# Shaping an antibody against ribosomal protein uL22c

Our target is uL22c, a protein of the chloroplast's large ribosomal subunit, from the Pentapetalae group of flowering plants.

Target sequence: MLKKKKKNKKKEVYALGQYISMSAHKVRRVIDQIRGRSYEETLMILELMPYRACYPIFKLVYSAAANASYNRDSNKTNLIISKAEVNEGTTVKKLKPRARGRSYPIKRPTCHINIVVKDISLDK

Our starting antibody Fv: VH: QVQLQQSGPELEKPGASVKISCKASGYTSTRQRVNWVKQSHGKSLEWIGLISMSSGYASYNQKFRGKATLTVDKSSSTAYMDLLSLTSEDSAVYFCARYDSMDTDKEYWGSGTPVTVSS VL: DIELTQSPAIMSASPGEKVTMTCSASSSVYGIHWYQQKSGTSPKRWIYDTSNLDSGVPGRFSGSGSGNSYSLTISSVEAEDDATYYCQQHDTLPFTFGSGTKVEIK

Predicted complex (target, then binder):
């Protein structure tokens, strides 16, 4: 029982992007397309889709796969996107100077992206 | 400013193949993506596929797998579509449309390549 | 594949009338494009990402919607608006087009 849990944790590799300067809504648009797909199919989608959010997601997926390959001796062809989540982050508030009646805040949304890759060859 | 030049009209026999080109002139980036779209006479638009100018990776509508093959030549900024085993149902106007992956506010269309498959 | 259903297929309008056409998606999408095509020409992207007018598009055009339901409205139609309008989803491969709404100006 404990060995199975520990083995499953070892075959999962994650990458976390924090405080990404993009709304969670815009990122979720892309995230929903890659969840559950193979690493190779995911890179193809991120290459082809016409959204700015593809770049930060690509970096995280690439990083997670590189870590799986380097640190866990995983073959990238055996990787799937087992988890892809985006959560609203803190809103970065910016104050515009300075009229009478003071500065008004401007809200800049941020989000956090969690990508987990799993080596499906270890399930067998 | 950016112009897409498509190859000229094609008249072919059933069973033949044709290669359609789409060449960009003017300033373009290798980050362009090229869509291919079919329009049969009097019918709606059908998306055939999409190819990256930078990587050559392509995605196809399953309806066109085995019918269409997409390739690119980065040095000439030209995209190609091969249509195989032509039938009368392949008679249509074929459009290319390009956008930059980093500036999706701009989209450029070619004028279309008519393909007629006799009989 | 996400199917886009456009309604009506054909409509007639007199200059100055307000017209509205719809695009319904079989699955929720985050946005759609609208294309205008006049006879004998290539399609032109007219409204991108639901509500943004492309360069040179007259202000009488507007787009709205979310999820499964989208619309294009012409507040006061003009003779030059005689064309077929297509919606396209670009969220999920394969990309798909609606069947079109032909607008005929009397």
């Amino acid at each position: 029982m404990l060995k199975k849990k520990k083995k499953n944790k070892k075959k999962e590799v994650y990458a976390l992007g924090q405080y990404i300067s993009m709304s969670a809504h815009k990122v979720r648009r892309v995230i929903d397309q890659i969840r559950g797909r193979s690493y190779e199919e995911t890179l193809m989608i991120l290459e082809l889709m016409p959204y700015r959010a593809c770049y930060p997601i690509f970096k995280l997926v690439y990083s997670a796969a590189a870590n799986a390959s380097y640190n866990r001796d995983s073959n990238k062809t055996n990787l799937i996107i087992s988890k892809a989540e985006v959560n609203e982050g803190t809103t970065v508030k910016k104050l515009k100077p300075r009229a009478r009646g003071r500065s008004y805040p401007i809200k800049r949304p941020t989000c956090h992206i969690n990508i987990v890759v799993k080596d499906i060859s270890l399930d067998k | 400013q950016v112009q897409l030049q498509q190859s000229g009209p094609e008249l072919e026999k059933p069973g033949a193949s044709v290669k359609i080109s789409c060449k960009a002139s003017g300033y373009t980036s290798t980050r362009q993506r090229v869509n291919w779209v079919k329009q049969s006479h009097g019918k709606s638009l059908e998306w055939i596929g999409l190819i990256s100018m930078s990587s050559g990776y392509a995605s196809y509508n399953q309806k066109f797998r085995g019918k269409a093959t997409l390739t690119v030549d980065k040095s000439s900024s030209t995209a190609y579509m091969d249509l195989l085993s032509l039938t009368s149902e392949d008679s249509a106007v074929y459009f290319c449309a390009r956008y930059d992956s980093m500036d999706t506010d701009k989209e450029y269309w070619g004028s279309g390549t008519p393909v007629t498959v006799s009989s | 594949d996400i199917e886009l259903t456009q309604s009506p297929a054909i409509m007639s309008a007199s200059p100055g009338e307000k017209v509205t056409m719809t695009c319904s998606a079989s699955s929720s999408v985050y946005g759609i494009h609208w294309y205008q095509q006049k006879s004998g020409t290539s399609p032109k992207r007219w409204i991108y990402d639901t509500s943004n007018l492309d360069s040179g598009v007259p202000g009488r055009f507007s787009g709205s919607g979310s999820g499964n339901s989208y619309s294009l409205t012409i507040s006061s139609v003009e003779a030059e608006d005689d064309a077929t309008y297509y919606c396209q989803q670009h969220d999920t491969l394969p990309f798909t087009f609606g069947s079109g709404t032909k607008v005929e100006i009397k």

The site is largely helical. One stretch presents His25, Arg28, Arg29, Asp32 and Gln33 to the light chain (LC). Another runs from Glu47 and Leu48, facing the heavy chain (HC), into a loop bearing Met49, Pro50 and Tyr51.

Antibody residues always carry HC or LC here and are numbered sequentially along each chain; unprefixed residues are the target's. Every structure and outcome we discuss is computed, and none is measured. Each mutant is built on the running best and compared with it.

## 1. An exchange in CDR-L1

We begin with LC Tyr30Lys, which ranks far lower. The tyrosine lies against His25, Arg28 and Arg29 and hydrogen-bonds to Asp32; with lysine, the complex cannot be placed reliably. Losing a broad ring and adding positive charge beside two arginines probably both hurt.

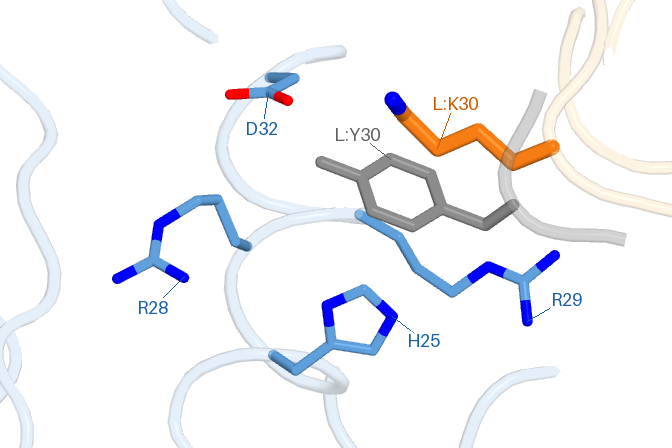
LC Tyr30Lys near His25, Arg28, Arg29 and Asp32, with the old side chain gray, the new one orange and target residues blue. Throughout, dashed lines are the polar contacts of just the one model drawn; some don't hold up in repeat predictions, and the text doesn't count them.

## 2. Both chains together

HC Leu50Lys/Ser54Arg with LC Tyr30Trp/His90Met also ranks far lower. The original residues meet Leu48, Glu47, the Arg29 patch and Tyr51, respectively. With all four changed and no dependable model, we cannot single out a cause.

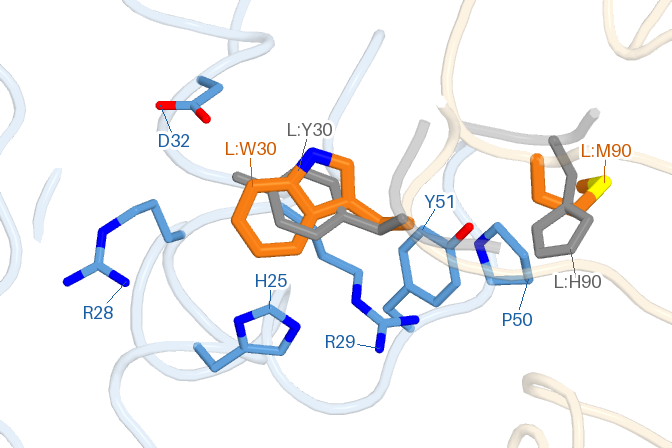
LC Tyr30Trp/His90Met with His25, Arg28, Arg29, Asp32, Pro50 and Tyr51.

## 3. A ring in CDR-H2

HC Tyr57His ranks about level. The tyrosine only grazes Glu47 and Leu48, whereas histidine hydrogen-bonds to Glu47. However, HC Arg33 loses its salt bridge to Glu47 and LC Thr92 its packing against Gln33, so gains and losses may cancel. We keep the starting design.

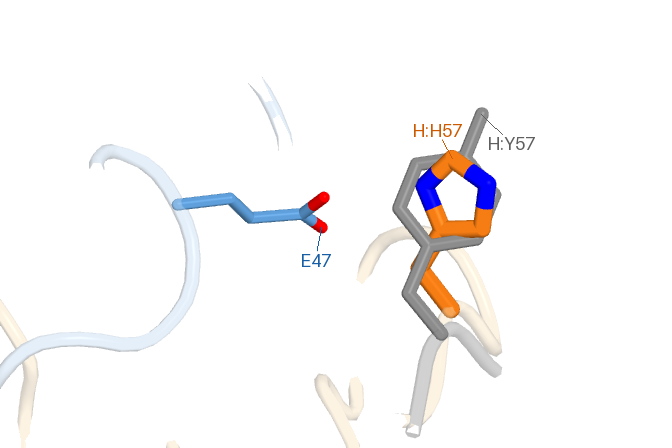
HC Tyr57His beside Glu47.

## 4. A serine in CDR-H2

With HC Ser52Val, the ranking falls. Serine nestles against Glu47 and hydrogen-bonds to it, while the mutant's placement is uncertain. Valine has no hydroxyl to offer and likely crowds the carboxylate with a branched, nonpolar group.

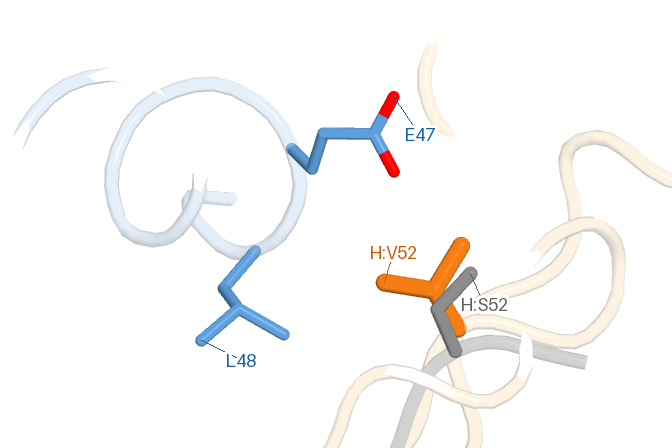
HC Ser52Val beside Glu47 and Leu48.

## 5. A leucine in CDR-H2

HC Leu50Phe lands far lower. Leucine makes a hydrophobic contact with Leu48, and phenylalanine yields no trustworthy complex. Since both side chains are nonpolar, the likely problem is the ring's size and shape.

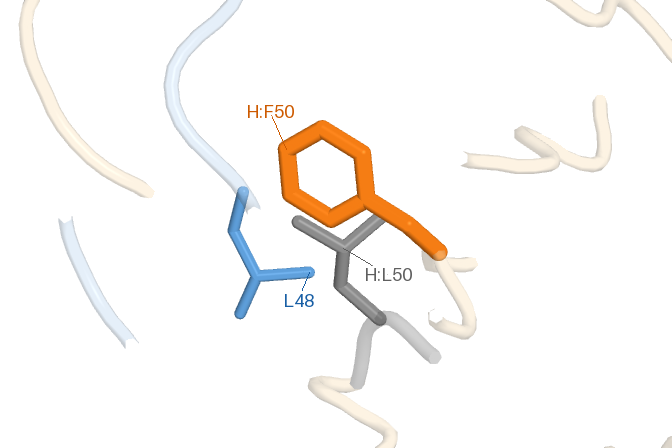
HC Leu50Phe beside Leu48.

## 6. CDR-H1 and CDR-H3

HC Arg33Asn/Met102Asp leaves the ranking essentially unchanged. Arginine forms a salt bridge with Glu47 and bonds to its backbone. Asparagine gives up the bridge but hydrogen-bonds to the backbones of Glu47 and Leu48, perhaps a fair trade. HC position 102 makes no lasting contact either way. The starting design stays.

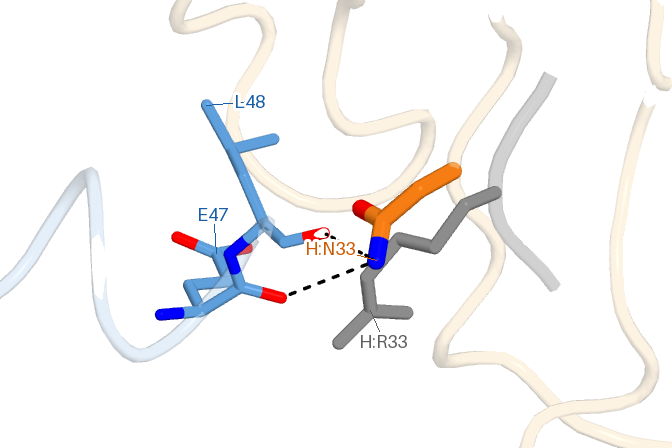
HC Arg33Asn beside Glu47 and Leu48.

## 7. A tyrosine in CDR-H3

HC Tyr99Lys ranks lower. Tyrosine rests on Pro50 and hydrogen-bonds to the Leu48 backbone; the lysine mutant has no well-defined arrangement. Aromatic faces suit proline rings, and a flexible, charged chain is probably a poor replacement.

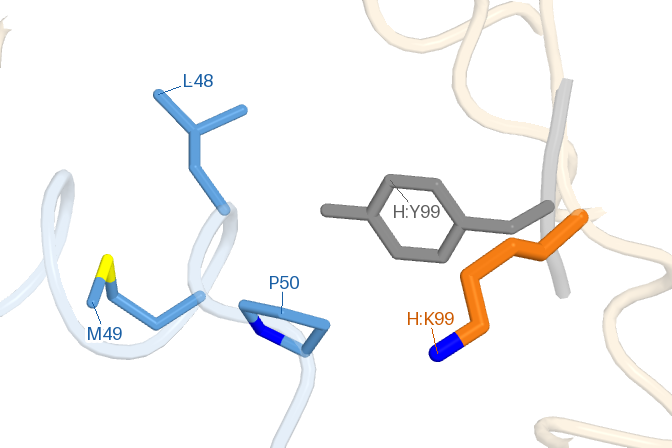
HC Tyr99Lys, laid onto the earlier design's pose, with Leu48, Met49 and Pro50.

## 8. CDR-H2 and CDR-L3

Pairing HC Ser54Glu with LC Phe95Ala lowers the ranking. The serine hydrogen-bonds to Glu47, and the phenylalanine touches Met49. The mutant's geometry is unresolved, but either repulsion between glutamates or lost hydrophobic cover could be responsible.

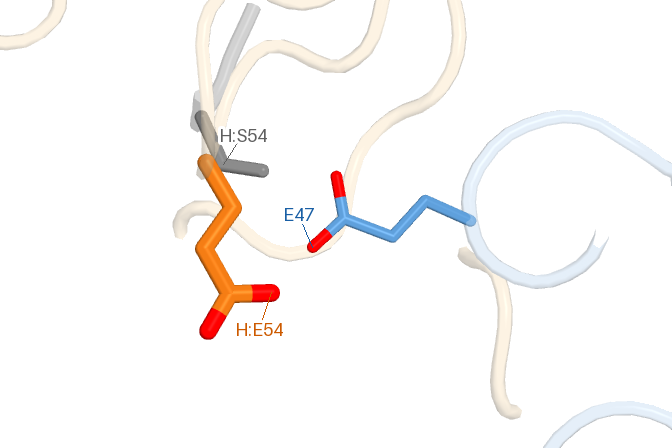
HC Ser54Glu beside Glu47.

## 9. Across the heavy chain

HC Arg33Asn/Ala58Ser/Met102Asp/Asp105Gly ranks higher and becomes the running best. HC Asn33 trades the Glu47 salt bridge for a bond to the Leu48 backbone, which HC Tyr99 releases. HC Asp102 now touches Arg52, a suitable neighbor for an acid, and LC Leu93 reaches Leu48.

Because HC Arg33Asn/Met102Asp alone was neutral, the other substitutions presumably contribute. Yet HC position 58 still only brushes Met44 and Leu48, and HC position 105 has no steady contact, so their effect may be indirect.

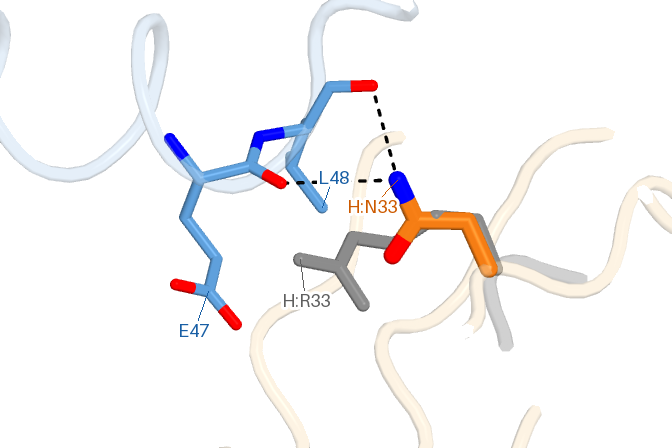
HC Arg33Asn with Glu47 and Leu48.

## 10. CDR-H2 and CDR-L1

HC Leu50Ile with LC Gly31Arg ranks about the same and is not carried forward. Isoleucine preserves the Leu48 contact, consistent with a preference for medium aliphatic side chains. Where glycine hardly reached Arg29, arginine hydrogen-bonds to Tyr51 but crowds Arg29 with like charge. LC Asp91 also loses its salt bridge to Arg29, possibly offsetting the gain.

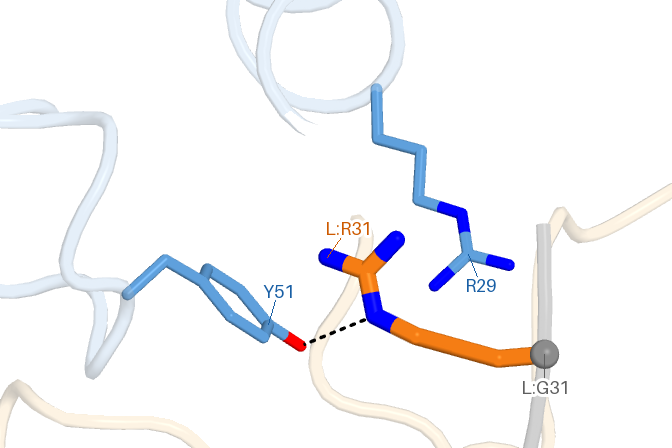
LC Gly31Arg with Arg29 and Tyr51.

## 11. CDR-H1, CDR-L1 and CDR-L3

Combining HC Arg31Lys with LC Tyr30Trp/Thr92His/Phe95Tyr sends the ranking far lower. HC Arg31 has no stable contact, but the LC residues engage Asp32, Gln33 and Met49, respectively, and all grow larger. Crowding is plausible, though no reliable structure confirms it. LC Tyr30Trp has now appeared in two steep drops, never alone.

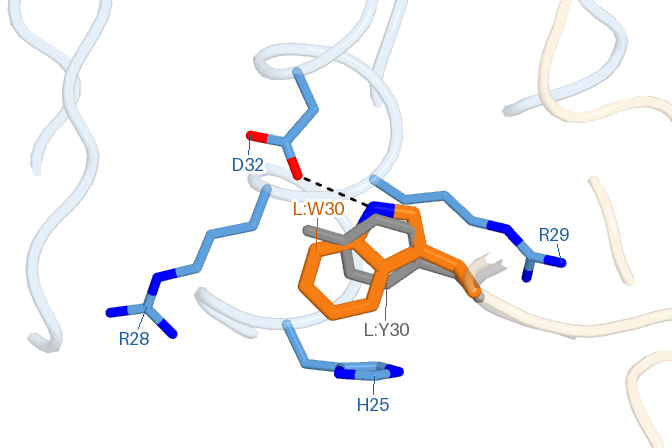
LC Tyr30Trp with His25, Arg28, Arg29 and Asp32.

## 12. CDR-H2, CDR-H3 and CDR-L2

HC Ser52Lys/Tyr99Arg/Asp103Gly with LC Asp49Gly ranks far lower. This alters the hydrogen bond to Glu47, the ring on Pro50, a contact with Tyr51 and a salt bridge to Arg29, leaving the docking uncertain. Every substitution makes the antibody more positive, which may suit this basic target poorly.

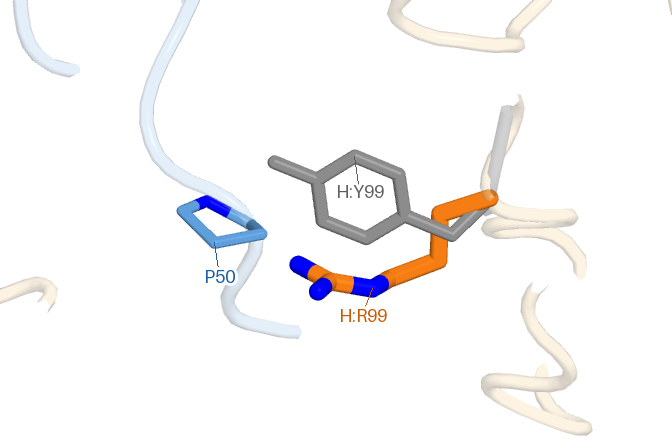
HC Tyr99Arg, laid onto the earlier design's pose, beside Pro50.

## 13. A histidine in CDR-L3

LC His90Met ranks far higher and takes over as the running best. Methionine retains the Pro50 contact and the backbone hydrogen bond to Tyr51, but no longer lies against that tyrosine. LC Asp91 drops its Tyr51 bond and settles against Arg29, while LC Phe95 leaves Met49.

A flexible, nonpolar chain may fit Pro50 better, although these contacts hardly explain so large a gain. Notice that mutant 2 contained this same substitution, its benefit hidden by its companions.

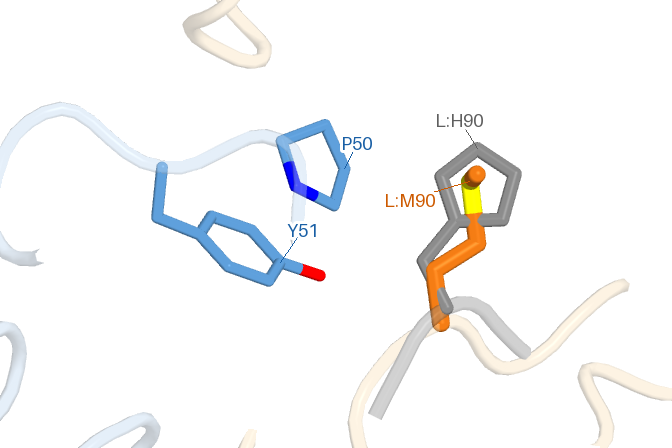
LC His90Met with Pro50 and Tyr51.

## 14. CDR-H3 and CDR-L3

HC Asp102Phe with LC Met90His comes out far lower. Phenylalanine leaves Tyr51 and Arg52 for Glu47, Cys54, Tyr55 and Phe58, and HC Asp103 loses its backbone bond to Pro50. Histidine regains its Tyr51 contacts. Undoing the previous gain could explain the drop, so we cannot judge phenylalanine separately, but new contacts clearly do not guarantee a higher rank.

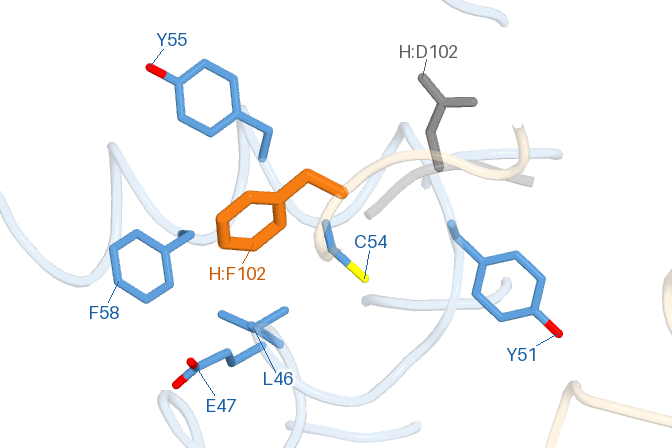
HC Asp102Phe, with the old binder laid onto the new pose, among Leu46, Glu47, Tyr51, Cys54, Tyr55 and Phe58.

## 15. CDR-L1 and CDR-L3

The ranking falls with LC Gly31Ser/Thr92Ile. Serine, like glycine, scarcely reaches Arg29. Isoleucine still touches Gln33 but cannot make threonine's hydrogen bond, and LC Asp91 loses its packing against Arg29. The missing hydroxyl is a reasonable suspect, though it is not tested alone.

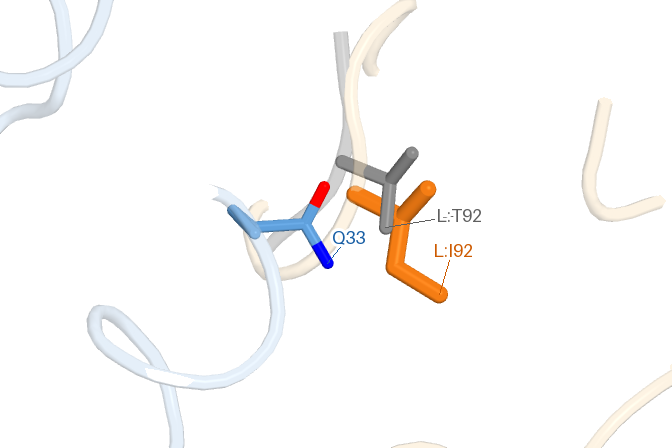
LC Thr92Ile beside Gln33.

## 16. An acid in CDR-L3

LC Asp91Glu ranks lower, although both acids form the salt bridge with Arg29. Elsewhere, HC Asp103 loses its hold on Pro50 and Tyr51, and LC Thr92 its packing against Gln33. The extra methylene may preserve the bridge at the cost of shifting the interface.

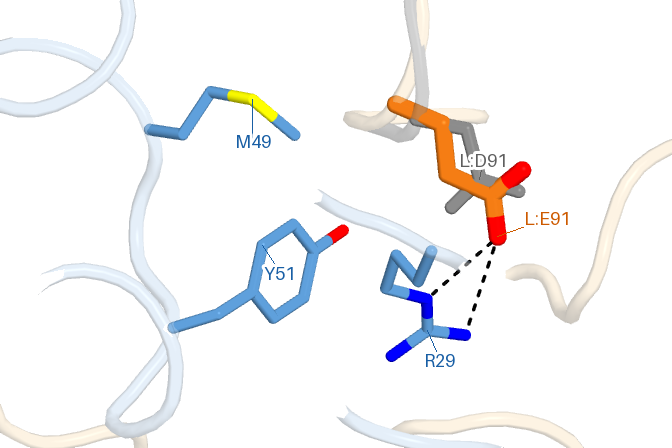
LC Asp91Glu with Arg29, Met49 and Tyr51.

## 17. CDR-H3 and CDR-L1

HC Lys106Pro with LC Val29Leu ranks higher, and we keep both. Neither position steadily touches the target, before or after. However, HC Asp103 gains a salt bridge with Arg52 and a hydrogen bond to its backbone. Proline might stiffen CDR-H3 favorably, but we cannot separate its effect from leucine's.

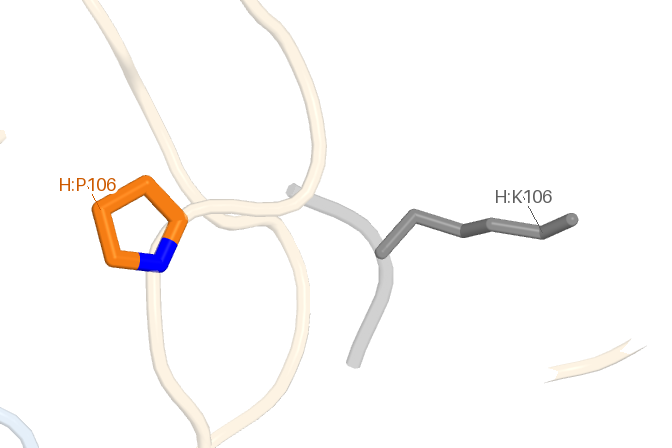
HC Lys106Pro, with the old binder laid onto the new pose and no target residue close enough to draw.

## What this target wants

Mutant 17 is our overall best, ranking far higher than the start, with a confidently predicted interface. It carries HC Arg33Asn/Ala58Ser/Met102Asp/Asp105Gly/Lys106Pro and LC Val29Leu/His90Met.

Final sequence: VH: QVQLQQSGPELEKPGASVKISCKASGYTSTRQNVNWVKQSHGKSLEWIGLISMSSGYSSYNQKFRGKATLTVDKSSSTAYMDLLSLTSEDSAVYFCARYDSDDTGPEYWGSGTPVTVSS VL: DIELTQSPAIMSASPGEKVTMTCSASSSLYGIHWYQQKSGTSPKRWIYDTSNLDSGVPGRFSGSGSGNSYSLTISSVEAEDDATYYCQQMDTLPFTFGSGTKVEIK

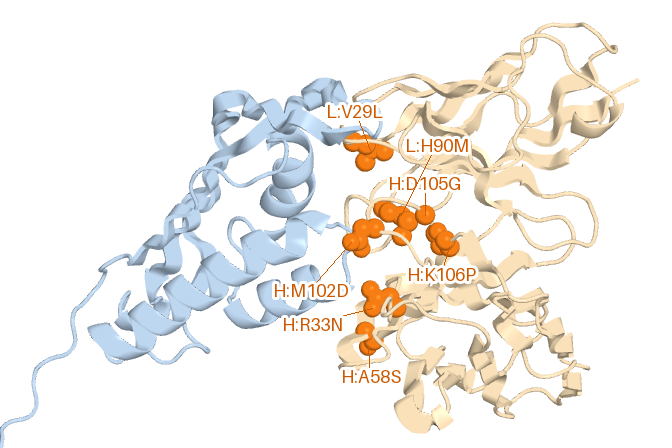
The final complex, with the target pale blue, the binder pale orange and side chains that differ from the start as orange spheres.

Around Glu47, the predictions favor small hydrogen-bond donors: HC Ser52, Ser54 and Ser55, with HC Asn33 on the nearby backbone. The adjoining hydrophobic stretch suits leucine, or perhaps isoleucine, at HC position 50 against Leu48, and HC Tyr99 and LC Met90 against Pro50. LC Leu93 and LC Phe95 cover Leu48 and Met49.

The target's arginines are met by short acids: LC Asp49 and Asp91 at Arg29, and HC Asp102 and Asp103 at Arg52. The models also favor LC Tyr30 spanning the helix to Asp32 and, less certainly, LC Thr92 bonding to Gln33.

For predicted binding, avoid lysine in place of LC Tyr30 or HC Tyr99, phenylalanine at HC position 50, valine at HC position 52, and a longer acid at LC position 91. Above all, the predictions favor side chains that match the local size and polarity while leaving neighboring contacts intact.